The binder covers a long, mostly helical surface of a bHLH domain-containing protein from Lupinus angustifolius, where nonpolar side chains lie among charged ones. It is a 68-residue minibinder whose first helix runs along this surface and whose second helix reaches one end of it. All structures and binding effects here are computed, and none is measured.

Target sequence: MTSIPIPSPSSSSSSKGNSNTRKRERERCLKMTHMYNHLQATVPGLFPKASREMIVNKTIEYIKELEEKKQKLEELKDSMLQSTTTSTNCSLKLSISTNNVAFFGIQSLHQPGSITLIFKVFFKHQAQILSANVSVNQGILILAITALSHRSDLTQCFVETKKEIMDIK

Starting binder: RRRRRRRRRRRFLELEIELYQALIEYLMAILKVIFDDDDDDDALAAEAASFEERFKEAKEGFEEFAKQ

Co-folded model of the target and the binder:
């Protein structure tokens, strides 16, 4: 019968190496717990015993809500600037994409016929309105238009459209 | 008086926008720590702490202005 090998000193070396790895894993676990605690303290509507999955899902929803609120405030701030400088001018943001499509964010004082005049400018420049969101808030017209250019000179089409909309009185 | 009220209202909007932006950045930084499997967790955690401080400063600034 051969004797069973005695456990080597490598068990003590493995113990020391394992101790550093376990310390590092414990620090990571505590850090993760702290991160989830920060989310739970910051995100509204979380129960004290919410699962980590629930905490993440509610955080993502909350971020989307904050982004929407921030965008609305930015639009309102821009509309106040226009009202401050002139009562007849409008604010327009133009964003041109790669597929002959552009977005027009328009804010102006709401006046009778303003929407019709703006749409006529799009038709004049051969810019097809794919979608339009229209709202009026406290006398301010907010218009979000997605348009497709049928012209080969896409950028000039949209730039001319923008210039003529800005000239409406 | 009308210019002062309009300037104050515009300042409220600017501070509220800054508060929401700082909060979004803080929450995103925490999520980045949680979902990043990389060994750079310490660097990401430091980034999240920096955004937390910026969020707290934005919140305090907004609240101080609102008291006026």
């Amino acid at each position: 019968m051969t004797s069973i090998p005695i456990p080597s000193p490598s068990s003590s070396s493995s113990s020391k190496g394992n101790s550093n790895t376990r310390k590092r894993e414990r620090e990571r676990c505590l850090k993760m717990t702290h991160m989830y605690n920060h989310l739970q303290a910051t995100v509204p509507g979380l129960f004290p015993k919410a699962s980590r999955e629930m905490i993440v899902n509610k955080t993502i929803e909350y971020i989307k809500e904050l982004e929407e609120k921030k965008q609305k405030l930015e639009e309102l701030k821009d509309s106040m600037l226009q009202s401050t400088t002139t009562s007849t001018n409008c604010s327009l943001k133009l964003s041109i994409s790669t597929n002959n499509v552009a977005f027009f964010g328009i804010q102006s004082l709401h006046q009778p016929g303003s929407i019709t005049l703006i749409f006529k400018v799009f038709f004049k420049h051969q810019a097809q309105i794919l979608s339009a969101n229209v709202s009026v808030n406290q006398g301010i017209l907010i218009l979000a238009i997605t348009a497709l250019s049928h012209r080969s000179d896409l950028t000039q089409c949209f730039v001319e459209t923008k210039k003529e909309i800005m000239d409406i009185k | 008086r009308r210019r002062r009220r309009r300037r104050r209202r515009r300042r409220f909007l600017e501070l509220e926008i800054e508060l929401y932006q700082a909060l979004i950045e803080y929450l995103m930084a925490i999520l980045k720590v949680i979902f990043d499997d990389d060994d750079d967790d310490d660097a990401l955690a430091a980034e999240a702490a920096s955004f937390e401080e910026r969020f707290k400063e934005a919140k305090e600034g907004f609240e101080e202005f609102a008291k006026q």

Each step makes substitutions in the binder and is compared with the template, the best design so far. The substitutions come in pairs, so any reason offered for an outcome is an inference.

Q: Binder L23 rests on target Y62 and L66, and binder I34 on target M35 and Y36. Would L23→K with I34→N hurt how the binder sticks?

A: Yes, it's predicted to hurt, and the starting design remains the template. Both new residues keep those neighbours and add a hydrogen bond, K23 to target Y62 and N34 to target Y36. The bonds probably do not repay the cost of putting polar groups against largely nonpolar surfaces.

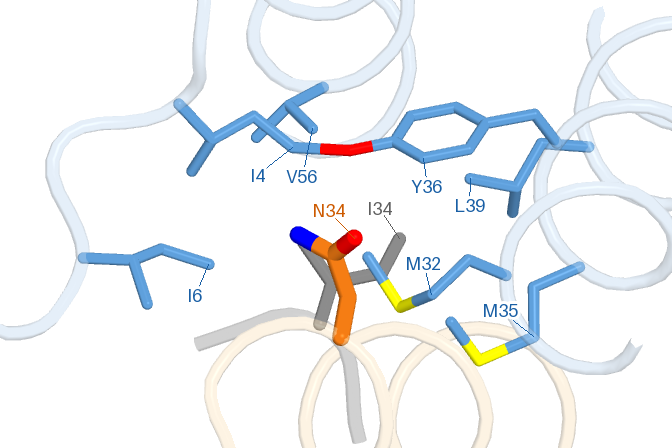
I34→N near target M35 and Y36, with the old side chain gray, the new one orange and target residues blue. Only one of the repeated predictions is pictured each time, with dashes for its possible hydrogen bonds; a bond that most other predictions lack is treated as absent in the text.

Q: Binder I17 lies against target K70, L73, E74 and K77, while binder E52 grazes target H38. Could I17→V with E52→D cost the binder some grip?

A: Yes, the modelled grip loosens. V17 falls short of target K77, D52 has no lasting contact, and the binder shifts, losing the salt bridge from its D41 to target R28. Each side chain is a carbon shorter, so lost reach may be the cause.

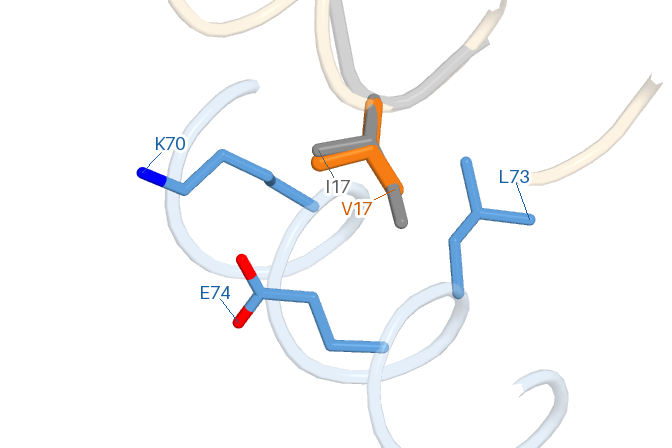
I17→V beside target K70, L73 and E74, with the old binder overlaid on the new pose.

Q: Binder M28 touches target I63, and binder D42 forms a salt bridge with target K31. Is it true, as my colleague thinks, that the variant with M28→S and D42→E binds more poorly?

A: No, predicted binding is comparable, and the template stays. S28 only brushes target I63, and E42 loses the salt bridge. Neither original contact seems essential in this design.

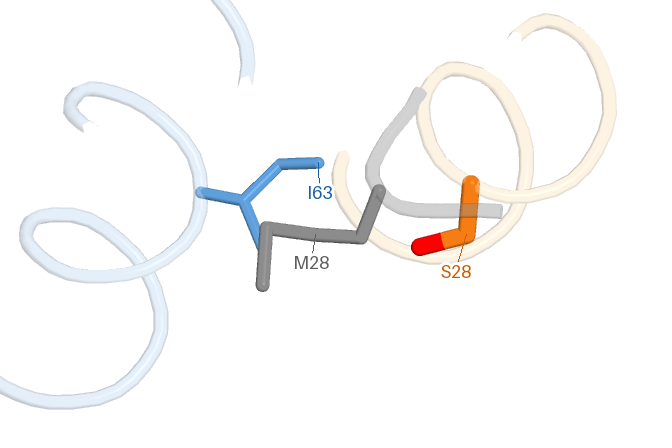
M28→S beside target I63.

Q: Binder Y26 hydrogen-bonds to target H38, while binder D41 pairs with target R28 and touches target K31. How do Y26→F and D41→F affect affinity?

A: There is no discernible effect on computed affinity, so neither is kept. F26 leans on target H38, and F41 on target K31 and M32. The new nonpolar contacts may roughly offset the lost hydrogen bond and salt bridge.

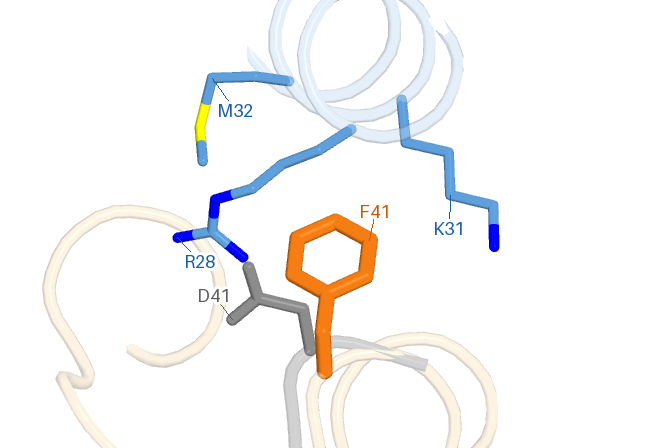
D41→F among target R28, K31 and M32.

Q: Binder R10 makes only glancing contact with target K77, M80 and L81, and binder D41 still pairs with target R28. Would R10→F with D41→F hurt binding?

A: No, it should help, actually, according to the prediction, and this becomes the template. F10 settles on target K77, M80 and L81, F41 rests on target K31, and binder R6 gains hydrogen bonds to target T84 and the M80 backbone. A ring plausibly suits the methionine and leucine better than a charged arginine beside a lysine does. Since D41→F brings no net gain in the previous step, F10 is the likelier contributor, though it is never tried alone.

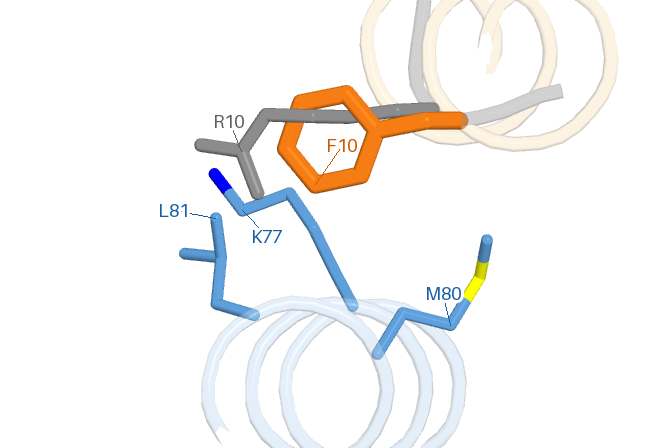
R10→F beside target K77, M80 and L81.

Q: Binder F10 now covers target K77, M80 and L81, and binder E14 just reaches that lysine. Could F10→Y with E14→D weaken the grip?

A: Yes, the predicted grip loosens. Y10 keeps the ring's contacts and hydrogen-bonds to the backbone of target L81, and D14 forms a salt bridge with target K77, but binder R6 loses its bond to the target M80 backbone. The contacts alone explain little, although aspartate's poor fit in helices may matter.

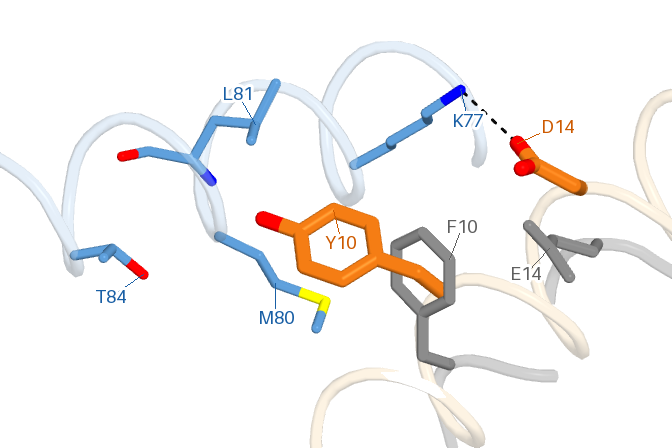
F10→Y and E14→D near target K77, M80 and L81.

Q: Binder L27 sits among target T42, T59, Y62 and I63, and binder I34 against target M32, M35 and Y36. Is my colleague right that L27→F with I34→E binds more poorly than the template?

A: No, modelled binding is comparable, and the template is unchanged. F27 extends to target L39 and V43, while E34 gives up target M35 and hydrogen-bonds to target Y36. The pocket evidently has room for a ring, whose added coverage may balance a loss at binder position 34.

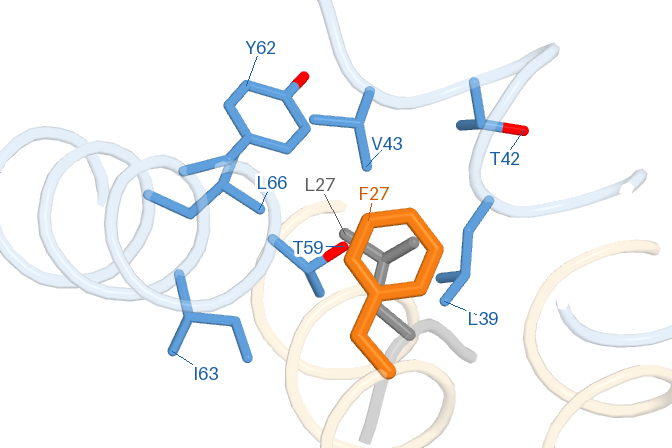
L27→F among target L39, T42, V43, T59, Y62 and I63.

Q: Binder I24 contacts target L66 and E67, and binder E52 skims target H38. What do I24→R and E52→S do to affinity?

A: Predicted affinity decreases. R24 of the binder gains a salt bridge to target E67 and touches target I63, but leaves target L66, and S52 makes no stable contact. An exposed charge pair may be a poor trade for covering a leucine, though the loss of E52 could also count.

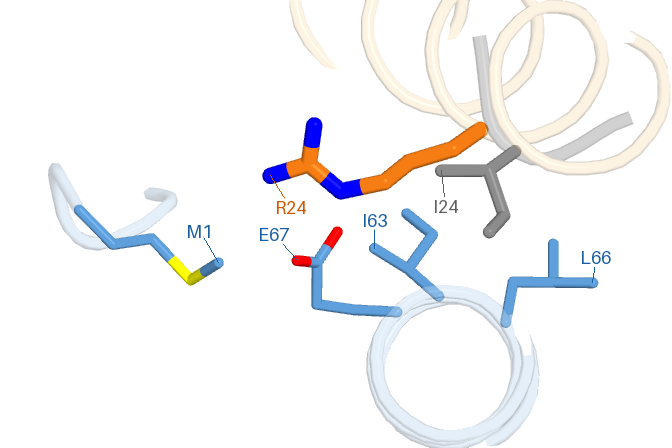
I24→R beside target I63, L66 and E67.

Q: Binder E16 lies on target L73, and binder Y26 hydrogen-bonds to target H38. Would E16→P with Y26→W hurt how the binder holds on?

A: Yes, it's predicted to hurt badly. W26 lies against target H38 and T42, but P16 scarcely meets target L73, and binder R6 loses its hold on target M80 and T84. Proline cannot donate a helical backbone hydrogen bond, so it probably distorts the first helix. The tryptophan's own effect cannot be separated out.

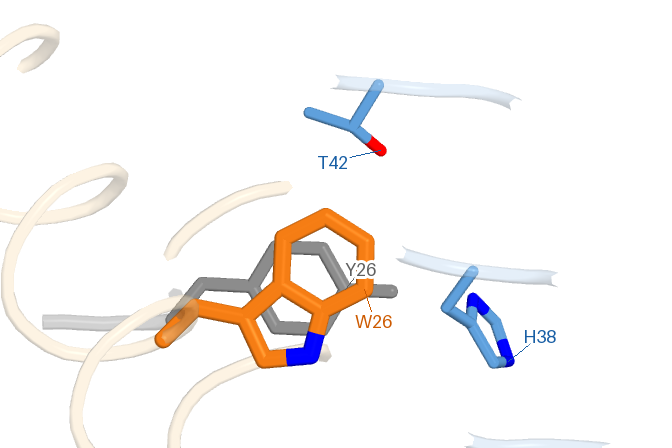
Y26→W beside target H38 and T42.

Q: Binder L13 touches target L76 and K77, and binder V33 touches target M35. Could L13→V with V33→Y cost some grip?

A: No, the computed grip tightens, and this is the new template. V13 keeps its neighbours and adds target L73. Y33 spreads over target K31, M32 and M35 and hydrogen-bonds to the backbone of target R28, while binder F41 now also reaches target R24, E27 and R28. Binder R6 loses its hydrogen bonds. The long ring and its hydroxyl seem to secure an area that valine cannot reach, though V13 may share the credit.

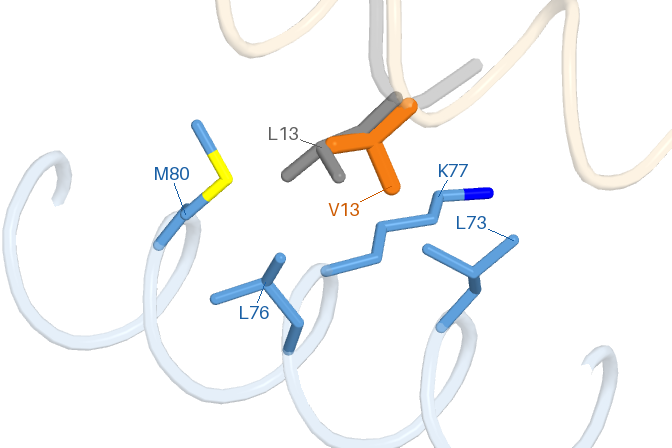
L13→V near target L73, L76 and K77.

Q: Binder Y20 is surrounded by target L66, K69, K70 and L73, while binder E52 is at the edge of target H38. My colleague expects Y20→V with E52→R to bind more poorly; is that so?

A: Yes, your colleague agrees with the prediction, and the drop is large. The binder takes a different pose, with V20 at target M35 and Y36 and R52 grazing target E67. The tyrosine ring, lying between leucines and the carbon stems of lysines, probably helps fix the original placement.

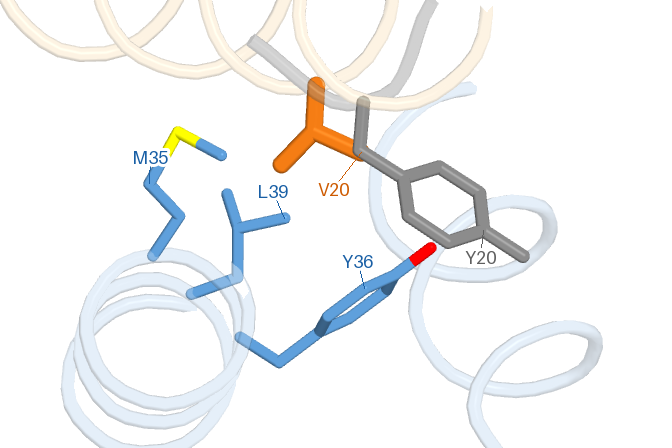
Y20→V near target M35, Y36 and L39, with the old binder overlaid on the new pose.

Q: Binder L19 has no lasting contact with the target, and binder E52 only brushes target H38. What is the effect of L19→A with E52→R on affinity?

A: Modelled affinity decreases sharply. Neither new residue holds the target, yet the pose shifts, binder Y33 loses its hydrogen bond, and binder F41 leaves target R24 and E27. Direct contacts at the substituted positions do not explain this. Those residues may instead support the binder's own fold.

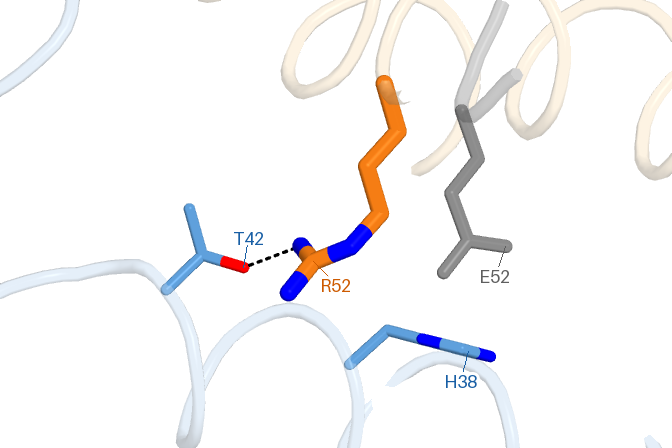
E52→R near target H38 and T42.

Q: Binder Y33 bonds to the backbone of target R28 and covers target K31, M32 and M35, while binder E52 grazes target H38. Would Y33→V with E52→R hurt binding?

A: Yes, it's predicted to hurt. V33 retains only target M35, and although R52 leans on target H38, binder Y26 loses its bond to that histidine and binder F41 loses target R24 and E27. This fits a useful role for Y33, but E52→R appears in the two preceding losses as well and may be partly responsible.

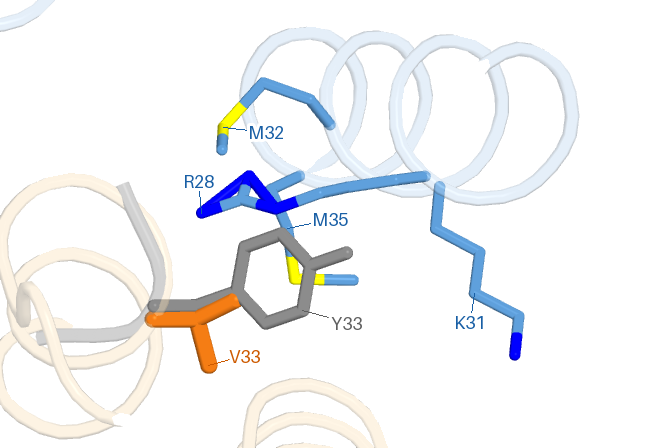
Y33→V near target R28, K31, M32 and M35.

Q: Binder F41 lies across target R24, E27, R28 and K31, and binder D42 forms salt bridges with target R24 and K31. Could F41→I with D42→E loosen the binder's hold?

A: Yes, the predicted hold loosens. I41 touches only target R28, E42 keeps no steady partner, and binder Y33 loses its hydrogen bond. A flat ring likely spans these long side chains better than isoleucine. D42→E is tolerated earlier alongside M28→S, but the aspartate has since gained a partner and may matter more now.

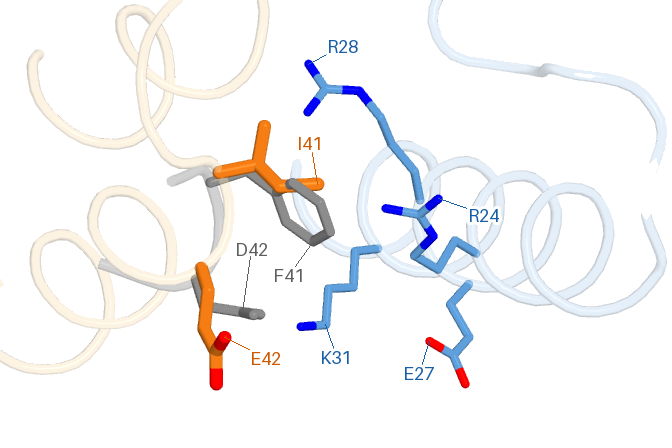
F41→I and D42→E near target R24, E27, R28 and K31.

Q: Binder R1 makes no stable contact with the target, and binder A45 lightly touches target K31 and M35. Is it true, as my colleague thinks, that R1→P with A45→V binds more poorly?

A: Yes, the computed result sides with your colleague. P1 stays off the target, and V45 sits more firmly on target K31 and M35, so the contacts do not account for the decline. Valine favors helices less than alanine does and might strain the second helix.

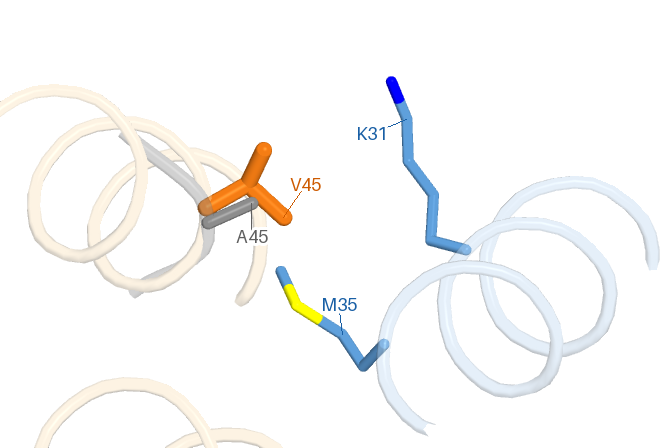
A45→V beside target K31 and M35.

Q: Binder I17 meets target K70, L73, E74 and K77, and binder I34 meets target M32, M35 and Y36. How does affinity respond to I17→L with I34→F?

A: Predicted affinity decreases. L17 misses target K77, as valine does at this position. F34 reaches on to target L39 and V56, but binder F41 lets go of target R24, E27 and K31. The extra bulk may displace this end of the binder, costing more than it adds.

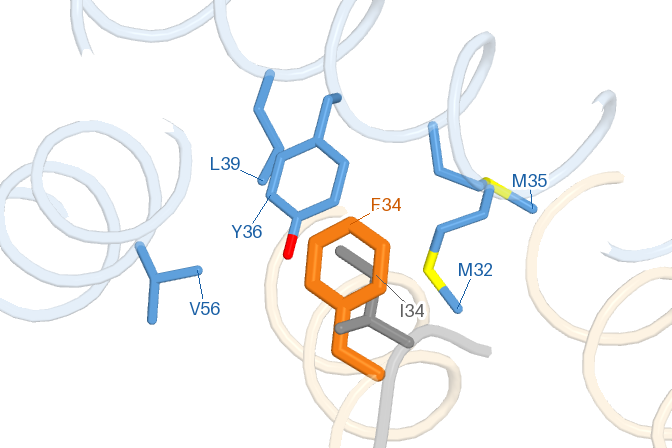
I34→F among target M32, M35, Y36, L39 and V56.

Q: Binder E14 just reaches target K77, and binder D37, in the loop between the helices, just reaches target R28. Would E14→Q with D37→T hurt how the binder sticks?

A: Yes, it's predicted to hurt. Q14 stays marginal and T37 loses contact. The backbone of binder D36 gains a hydrogen bond to target R28, while binder Y33 loses its own. Both substitutions remove a negative charge near a positive one, which may weaken attraction even without close contact.

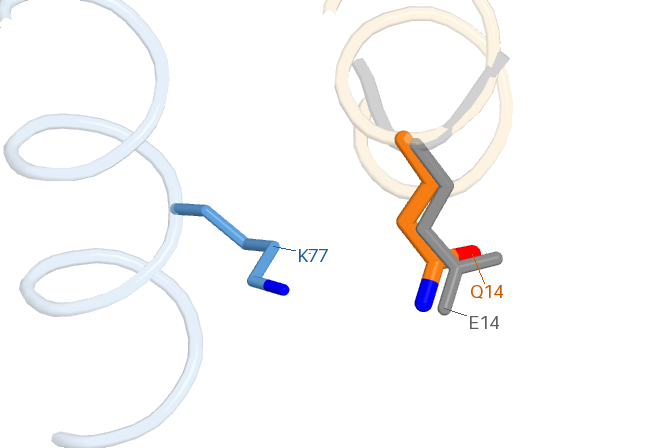
E14→Q beside target K77.

Q: Binder F10 rests on target K77, M80 and L81, and binder I30 on target M35 and L39. Could F10→E with I30→V cost the binder some grip?

A: Yes, the modelled grip loosens greatly. V30 keeps its neighbours, but E10 retains only target M80, and distant contacts from binder Y33 and F41 are lost too. A charge seems ill-suited to the patch under binder position 10, consistent with arginine's weak contact there.

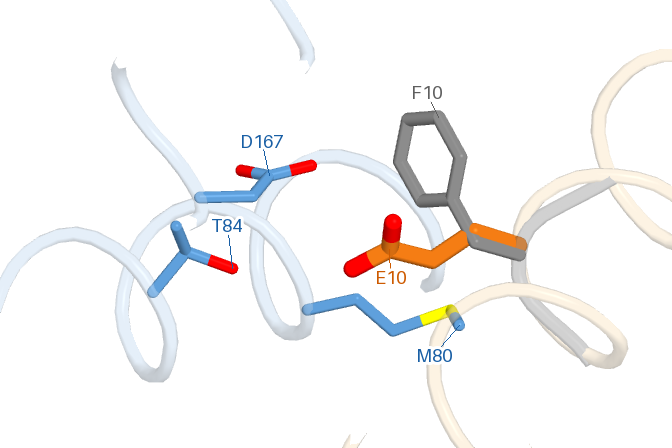
F10→E near target M80 and T84, with the old binder overlaid on the new pose.

Q: Binder Q21 hydrogen-bonds to target K70, and binder L27 sits among target T42, T59, Y62 and I63. Is my colleague right that Q21→P with L27→I binds more poorly?

A: Yes, and by a wide margin in the prediction. P21 touches target K70 without the hydrogen bond, I27 loses target T59, and the pose shifts. A proline in the middle of the main binding helix is the likelier cause, though isoleucine's shape may also fit the pocket less well.

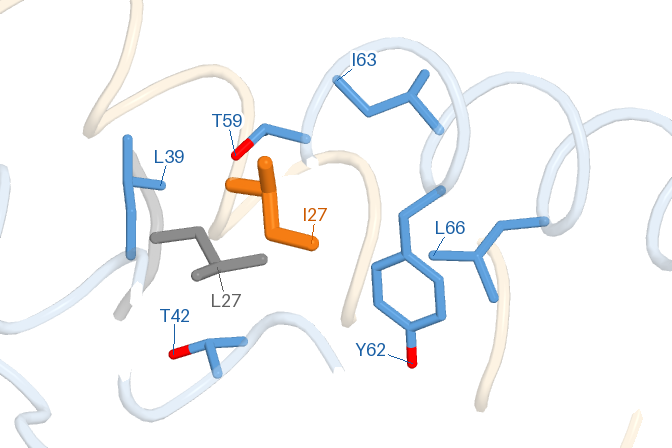
L27→I among target T42, T59, Y62 and I63, with the old binder overlaid on the new pose.

The best design overall is the template carrying R10→F, L13→V, V33→Y and D41→F. It is predicted to bind far better than the starting design, and its modelled interface is confident.

Final binder: RRRRRRRRRFRFVELEIELYQALIEYLMAILKYIFDDDDDFDALAAEAASFEERFKEAKEGFEEFAKQ

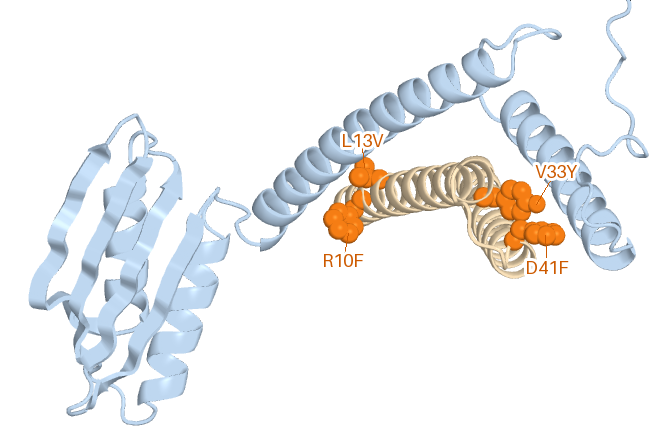
The whole final complex, with the target pale blue, the binder pale orange and side chains that differ from the start shown as orange spheres.

For this target, the predictions favor an unbroken binder helix with a nonpolar face. At one end, binder F10 covers target M80 and L81, followed by V13 and I17 around target L73 and K77. In the middle, binder Y20 and I24 cover target L66, leucine or possibly phenylalanine at binder position 27 fills the pocket by target T42, Y62 and I63, and binder I30 and I34 lie on target M35. At the other end, the predictions favor aromatic side chains, binder Y33 and F41, across the stretch from target R24 to M35, with acidic binder residues near the target's arginines and lysines.

They disfavor proline within the binding helix, a small side chain at binder position 20 and charge at binder position 10, and they give no reward for trading nonpolar contact for a hydrogen bond or salt bridge. They also favor leaving binder L19, A45 and E52 alone despite their slight or absent contact with the target. Each of these preferences comes from paired substitutions, so the share due to any single position remains uncertain.